Scientist: The target is a TfoX/Sxy family protein from a Thermoleophilia bacterium: MSPGTGAPEGMRNIGPTTAKWLTEVGIDSPERLRRVGAAEAYRMIKAWRPWDVTLILLWALEGAINDIDWIDVSPERRLELRREVDEVEPD

The starting binder is a nanobody, numbered sequentially rather than by an antibody scheme: EVQLQASGGGLVQAGGSLRLSCAASRSILDAYLAGWYRQAPGKQRELVASINLNDLTNYPDSVKGRFAISRDNAENTVYLQMNSLKPEDTAVYYCNTASIGGRSFWGQGTQVTVSS

Modelled complex:
Amino acid sequence: MSPGTGAPEGMRNIGPTTAKWLTEVGIDSPERLRRVGAAEAYRMIKAWRPWDVTLILLWALEGAINDIDWIDVSPERRLELRREVDEVEPD
Amino acid sequence: EVQLQASGGGLVQAGGSLRLSCAASRSILDAYLAGWYRQAPGKQRELVASINLNDLTNYPDSVKGRFAISRDNAENTVYLQMNSLKPEDTAVYYCNTASIGGRSFWGQGTQVTVSS
Repeated sequence: MSPGTGAPEGMRNIGPTTAKWLTEVGIDSPERLRRVGAAEAYRMIKAWRPWDVTLILLWALEGAINDIDWIDVSPERRLELRREVDEVEPD
Repeated sequence: EVQLQASGGGLVQAGGSLRLSCAASRSILDAYLAGWYRQAPGKQRELVASINLNDLTNYPDSVKGRFAISRDNAENTVYLQMNSLKPEDTAVYYCNTASIGGRSFWGQGTQVTVSS
């Protein structure tokens, strides 16, 4: 597997808008996105601009990391991702 | 650990201005995001301004054009300039920073009260 080079824009599910958002939060390569993971990347973008972000982004990021269409992210995987995104430290 | 102290709030008449400051106890140069949030009684906390590593900024429509976030990395301080204040801006204002890796640091808030 070749390491990622350049901006994330070349990844599946990642268009110019999503690539821009990733770069704005410091995820400026496919390698960086794979290291950060879909849930954390989604949390970072949502913290940066919460009013522009839906769960479709979360599926798109997961699919990009695994090179599958976001539509094909399984229901079970979607539940796991939502738990990771909603993770809160104990009181 | 890292403490964030928001200050600069107070009572102001509608149309007035305030400048909030958020001083960090340690360097914030590595934070991918610094932001100001507000929470009025009975409402959810909402983001009102954010600034990234490259000094790009984001604002919700409710404050766009009236609020301006900035930072001074040498002083480890983030600022919020609030102009043309409205009674709807009345809230406790908090600052926060986040670093890659999921850490988020909250400080004590500062009360902003805008009278009509």

Where do they meet?

Colleague: Around the target's helical residues E24, V25, M44, A47 and W48, and its loop residues P50 and W51. The binder's CDR2 surrounds W48 with S50, N52, L56 and N58. In CDR1, Y32 lies against the target's V25 and M44, and L33 against A47 and W48. CDR3's I100 also meets M44, while framework L47 and P60 reach the target loop. Every structure and outcome here is computed, with no experiment behind it.

Scientist: With N52E, does the binder become less sticky toward the target?

Colleague: Yes, it is predicted to be less sticky. The binder's N52 hydrogen-bonds to the backbone of target E24 and rests against W48. Glutamate is longer and cannot donate that bond, and this design finds no reliable pose.

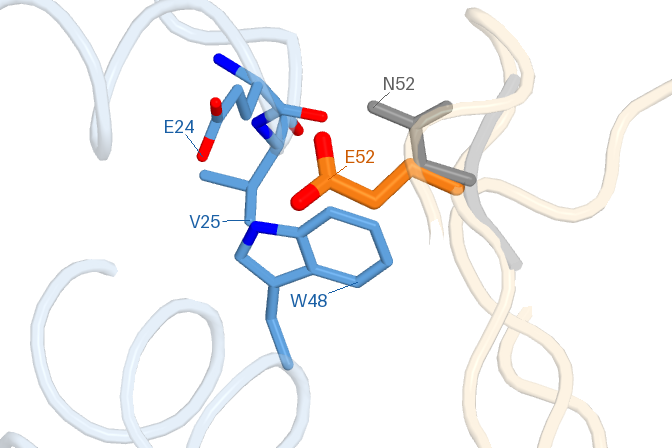
N52E overlaid on the earlier pose near target E24, V25 and W48, with the old side chain gray, the new one orange and target residues blue. The close-ups each come from a single predicted structure, whose polar contacts are dashed; the text follows the consensus of the predictions, so the two can differ.

Scientist: Does N52Q compromise binding relative to the baseline?

Colleague: Yes, the prediction is weaker binding, with the pose again uncertain. Glutamine keeps the amide but adds a carbon, so reaching the target's E24 backbone may depend on length as well as chemistry.

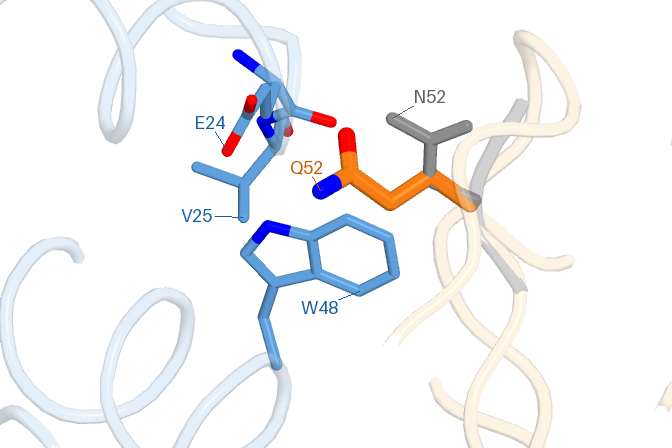
N52Q overlaid on the earlier pose near target E24, V25 and W48.

Scientist: Will N58L let the binder engage the target more strongly?

Colleague: No, about as strongly in the model, so N58 stays. Asparagine hydrogen-bonds to the target's W48 backbone and contacts W48 and W51. Leucine loses the bond but keeps both tryptophans and adds R49, which may compensate.

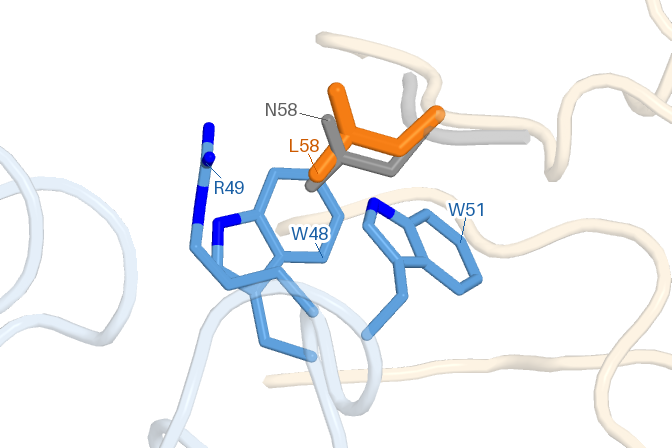
N58L beside target W48, R49 and W51.

Scientist: Would L56K strengthen the binder's grip?

Colleague: No, it weakens the predicted grip. The binder's L56 sits against target E24 and W48. Lysine could in principle pair with the glutamate, but no dependable pose emerges, perhaps because leucine's compact hydrophobic shape matters more.

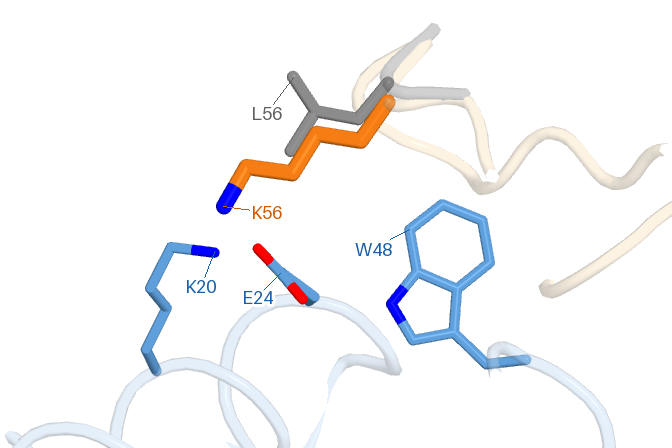
L56K overlaid on the earlier pose near target K20, E24 and W48.

Scientist: Any binding benefit from L56I?

Colleague: None, it's a predicted liability, and the binder's placement becomes uncertain. Isoleucine is just as greasy but branches nearer the backbone, suggesting that the fit against target E24 and W48 depends on shape.

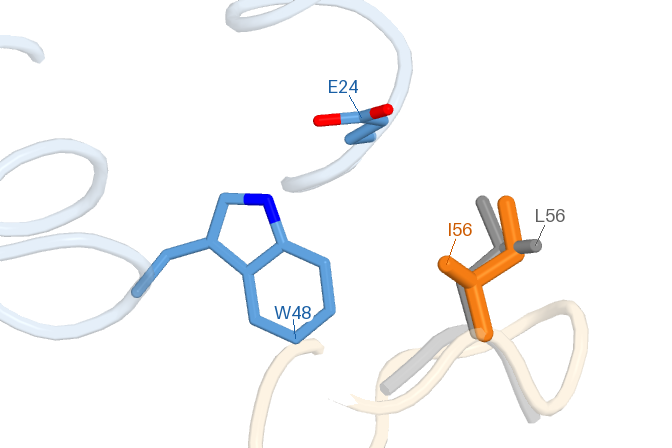
L56I beside target E24 and W48.

Scientist: With N52Y, is binding tightened or loosened?

Colleague: Loosened, by the look of the prediction, with no trustworthy pose. A ring probably cannot reproduce asparagine's short reach to the target's E24 backbone. Like glutamate and glutamine, it may simply be too big here.

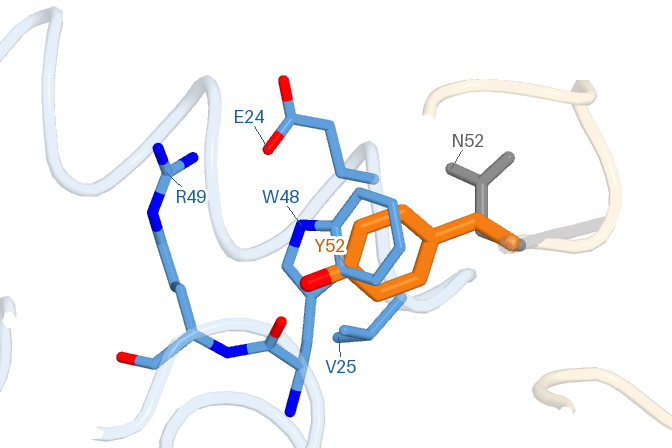
N52Y overlaid on the earlier pose near target E24, V25, W48 and R49.

Scientist: Does G101P make the binder less sticky?

Colleague: No, it is modelled as about equally sticky, so G101 stays. Glycine and proline both just graze target E40 from CDR3. Stiffening the loop here seems to make little difference.

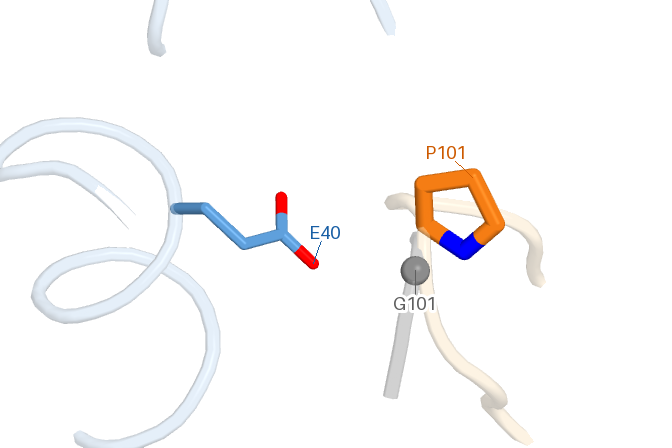
G101P beside target E40.

Scientist: Does L56Y compromise binding?

Colleague: Yes, according to the prediction. An aromatic ring might seem a natural partner for target W48, but leucine's contacts with it and E24 give way to an unsettled pose. The ring may be too bulky.

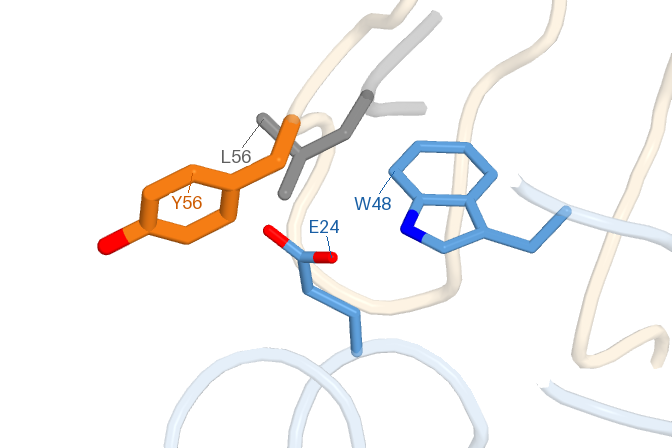
L56Y beside target E24 and W48.

Scientist: Will N58S let the binder engage more strongly?

Colleague: No, less strongly in the model, and without a convincing pose. Since leucine manages here with no side-chain hydrogen bond, serine's likely shortcoming is being too small to cover target W48 and W51.

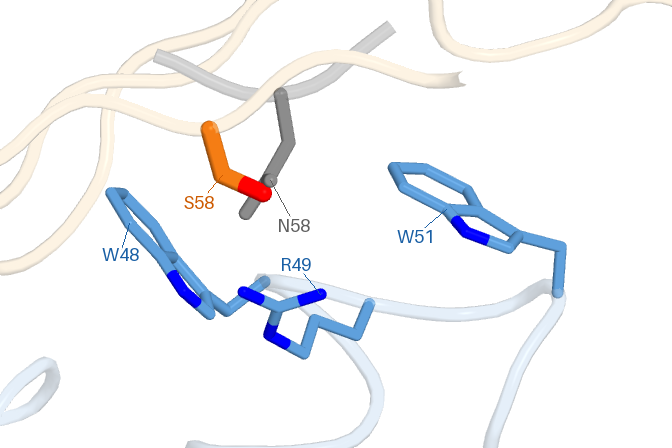
N58S beside target W48, R49 and W51.

Scientist: Would L56R strengthen the grip?

Colleague: No, the computed grip weakens and the pose is unresolved. As with lysine, offering target E24 a positive charge apparently cannot make up for losing leucine's fit against W48.

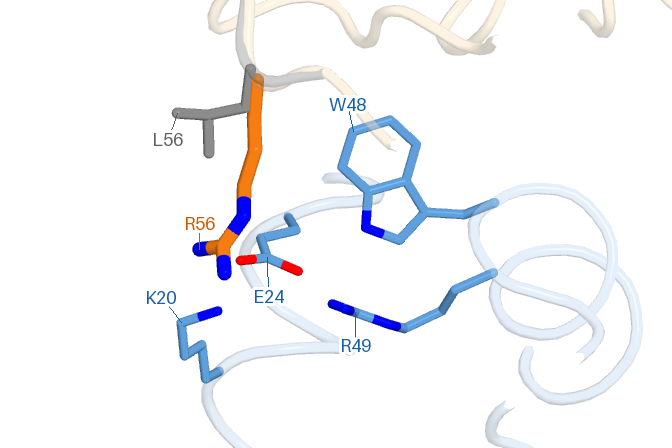
L56R overlaid on the earlier pose near target K20, E24, W48 and R49.

Scientist: Any binding benefit from L33M?

Colleague: Yes, a large predicted benefit, and this design becomes the baseline. Both side chains contact target A47 and W48 from CDR1, so the contacts alone don't explain it. Flexible, unbranched methionine may settle more closely against them.

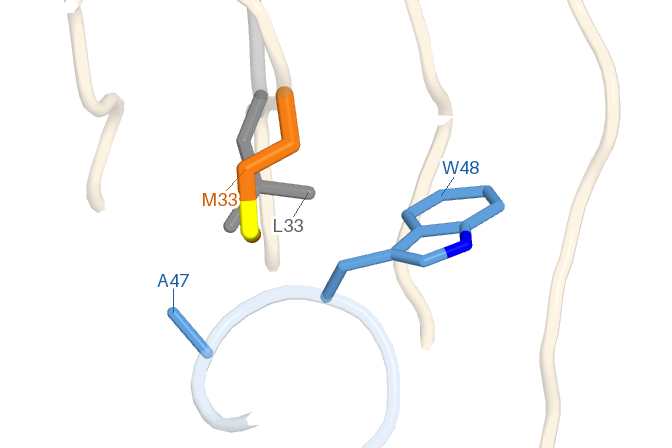
L33M beside target A47 and W48.

Scientist: With S104E on that baseline, is binding tightened or loosened?

Colleague: Loosened considerably, the model suggests, so S104 stays. This CDR3 serine has no lasting contact with the target, yet glutamate leaves the pose in doubt. The effect may be indirect, through the loop's shape.

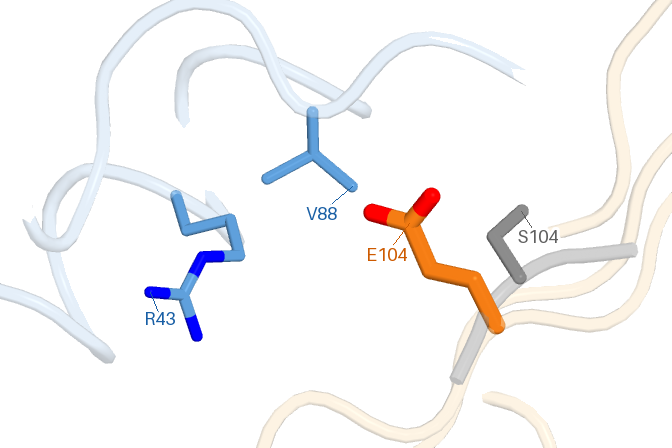
S104E with target R43 and V88.

Scientist: With Y32F, does the binder become less sticky?

Colleague: No, it is predicted to become stickier, and F32 joins M33 in the baseline. The binder's ring still lies against target V25 and M44. Those neighbours are hydrophobic, so they plausibly prefer it without the hydroxyl.

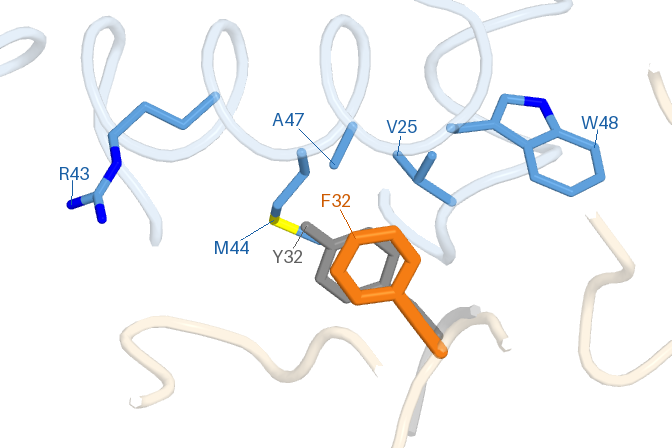
Y32F beside target V25, R43, M44, A47 and W48.

Scientist: With F32 now in place, does S104E compromise binding?

Colleague: Yes, badly in the prediction. Like serine, glutamate makes no persistent target contact. The binder's G102 backbone gains a hydrogen bond to target E40, which hints at a shifted loop but doesn't explain the loss.

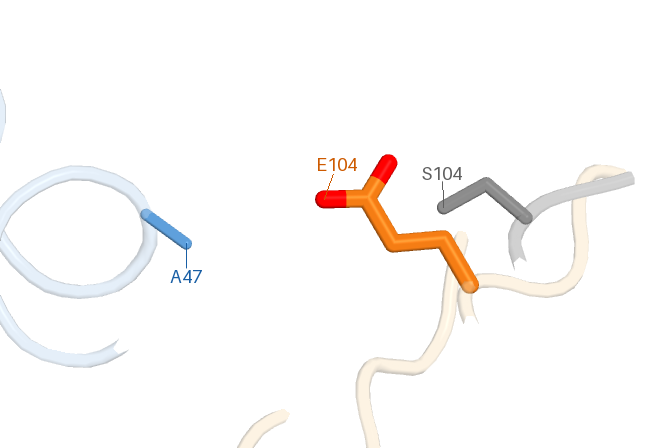
S104E with target A47.

Scientist: Will S104Q let the binder engage more strongly?

Colleague: No, far less strongly, as modelled. Glutamine brushes target A47, which serine doesn't reliably reach, and the binder's G101 backbone gains a hydrogen bond to target R43. Glutamine is neutral, so charge alone can't account for the trouble here.

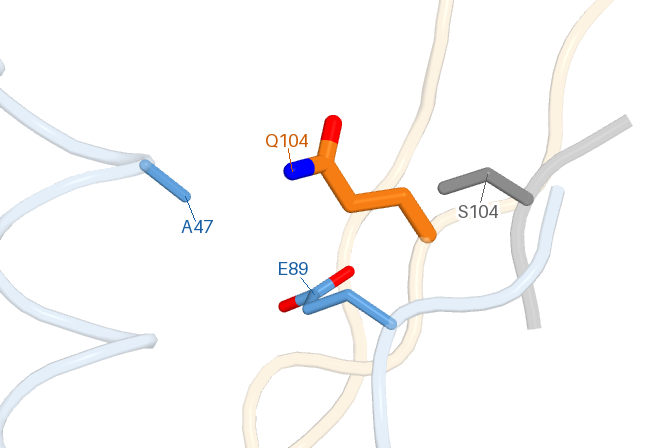
S104Q with target A47 and E89.

Scientist: Would I100V strengthen the grip?

Colleague: No, predicted binding stays roughly where it is, and I100 remains. In this baseline, isoleucine contacts target E40 and M44, and valine keeps both. The extra carbon seems dispensable.

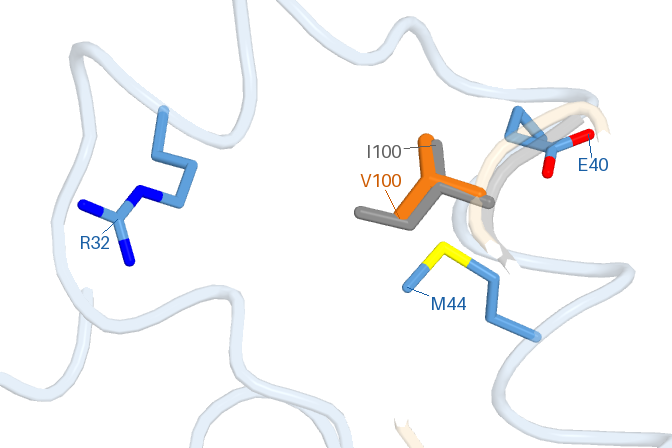
I100V beside target R32, E40 and M44.

Scientist: Any binding benefit from M33L?

Colleague: None, it's a major predicted liability, so M33 stays. Leucine again meets target A47 and W48, just as methionine does. The reversal shows that methionine's modelled advantage persists alongside the binder's F32.

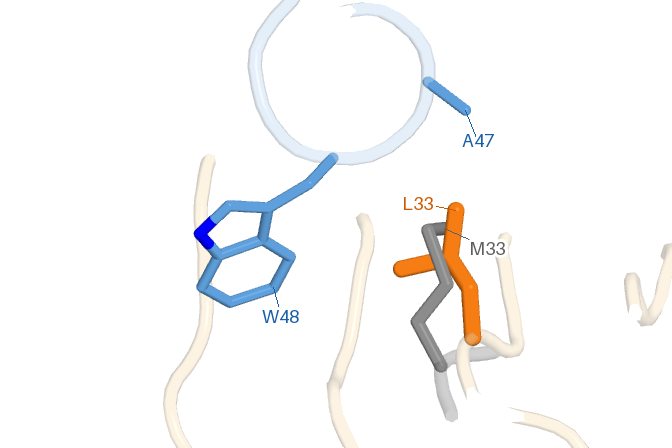
M33L beside target A47 and W48.

Scientist: With S104D, is binding tightened or loosened?

Colleague: Loosened, going by the prediction. Aspartate adds only a glancing contact with target R43. All three replacements here are larger than serine, so CDR3 may need a small residue, though the contacts don't establish why.

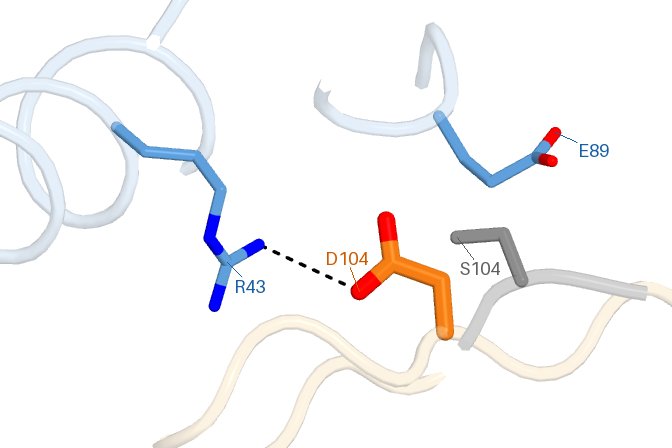
S104D with target R43 and E89.

Scientist: Which design comes out best overall?

Colleague: Y32F+L33M, predicted to bind far better than the start, with moderate confidence in its interface. Its sequence is: EVQLQASGGGLVQAGGSLRLSCAASRSILDAFMAGWYRQAPGKQRELVASINLNDLTNYPDSVKGRFAISRDNAENTVYLQMNSLKPEDTAVYYCNTASIGGRSFWGQGTQVTVSS

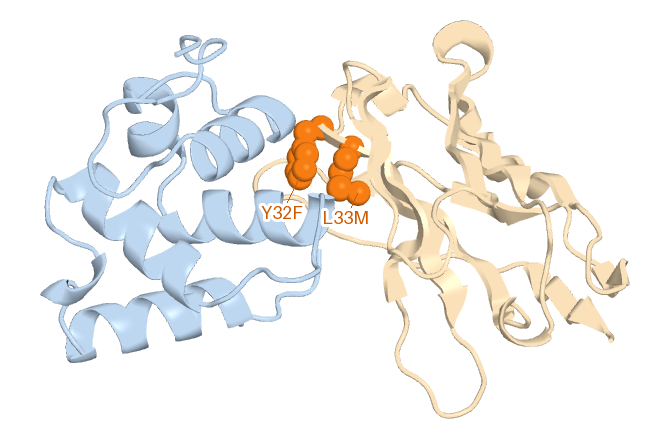
The final complex, with the target pale blue, the binder pale orange and the side chains that differ from the start as orange spheres.

Scientist: So what does this target want from a binder?

Colleague: The predictions favor a close fit around the target's W48 and the hydrophobic patch beside it. In the binder's CDR1, that means methionine at 33 against A47 and W48, the largest gain, and phenylalanine at 32 against V25 and M44.

In CDR2, they favor asparagine at 52, bonded to the target's E24 backbone, and leucine at 56. Position 58 accepts asparagine or leucine, apparently needing enough bulk to cover the target's W48 and W51. The binder's S50 bonds to the W48 backbone, and its L47 and P60 meet W51, though their alternatives are untested. In CDR3, isoleucine or valine serves at 100, against target E40 and M44.

The predictions argue against longer side chains at binder position 52, positive charge, a ring or isoleucine at 56, serine at 58, and glutamate, glutamine or aspartate in place of S104, even when new contacts appear.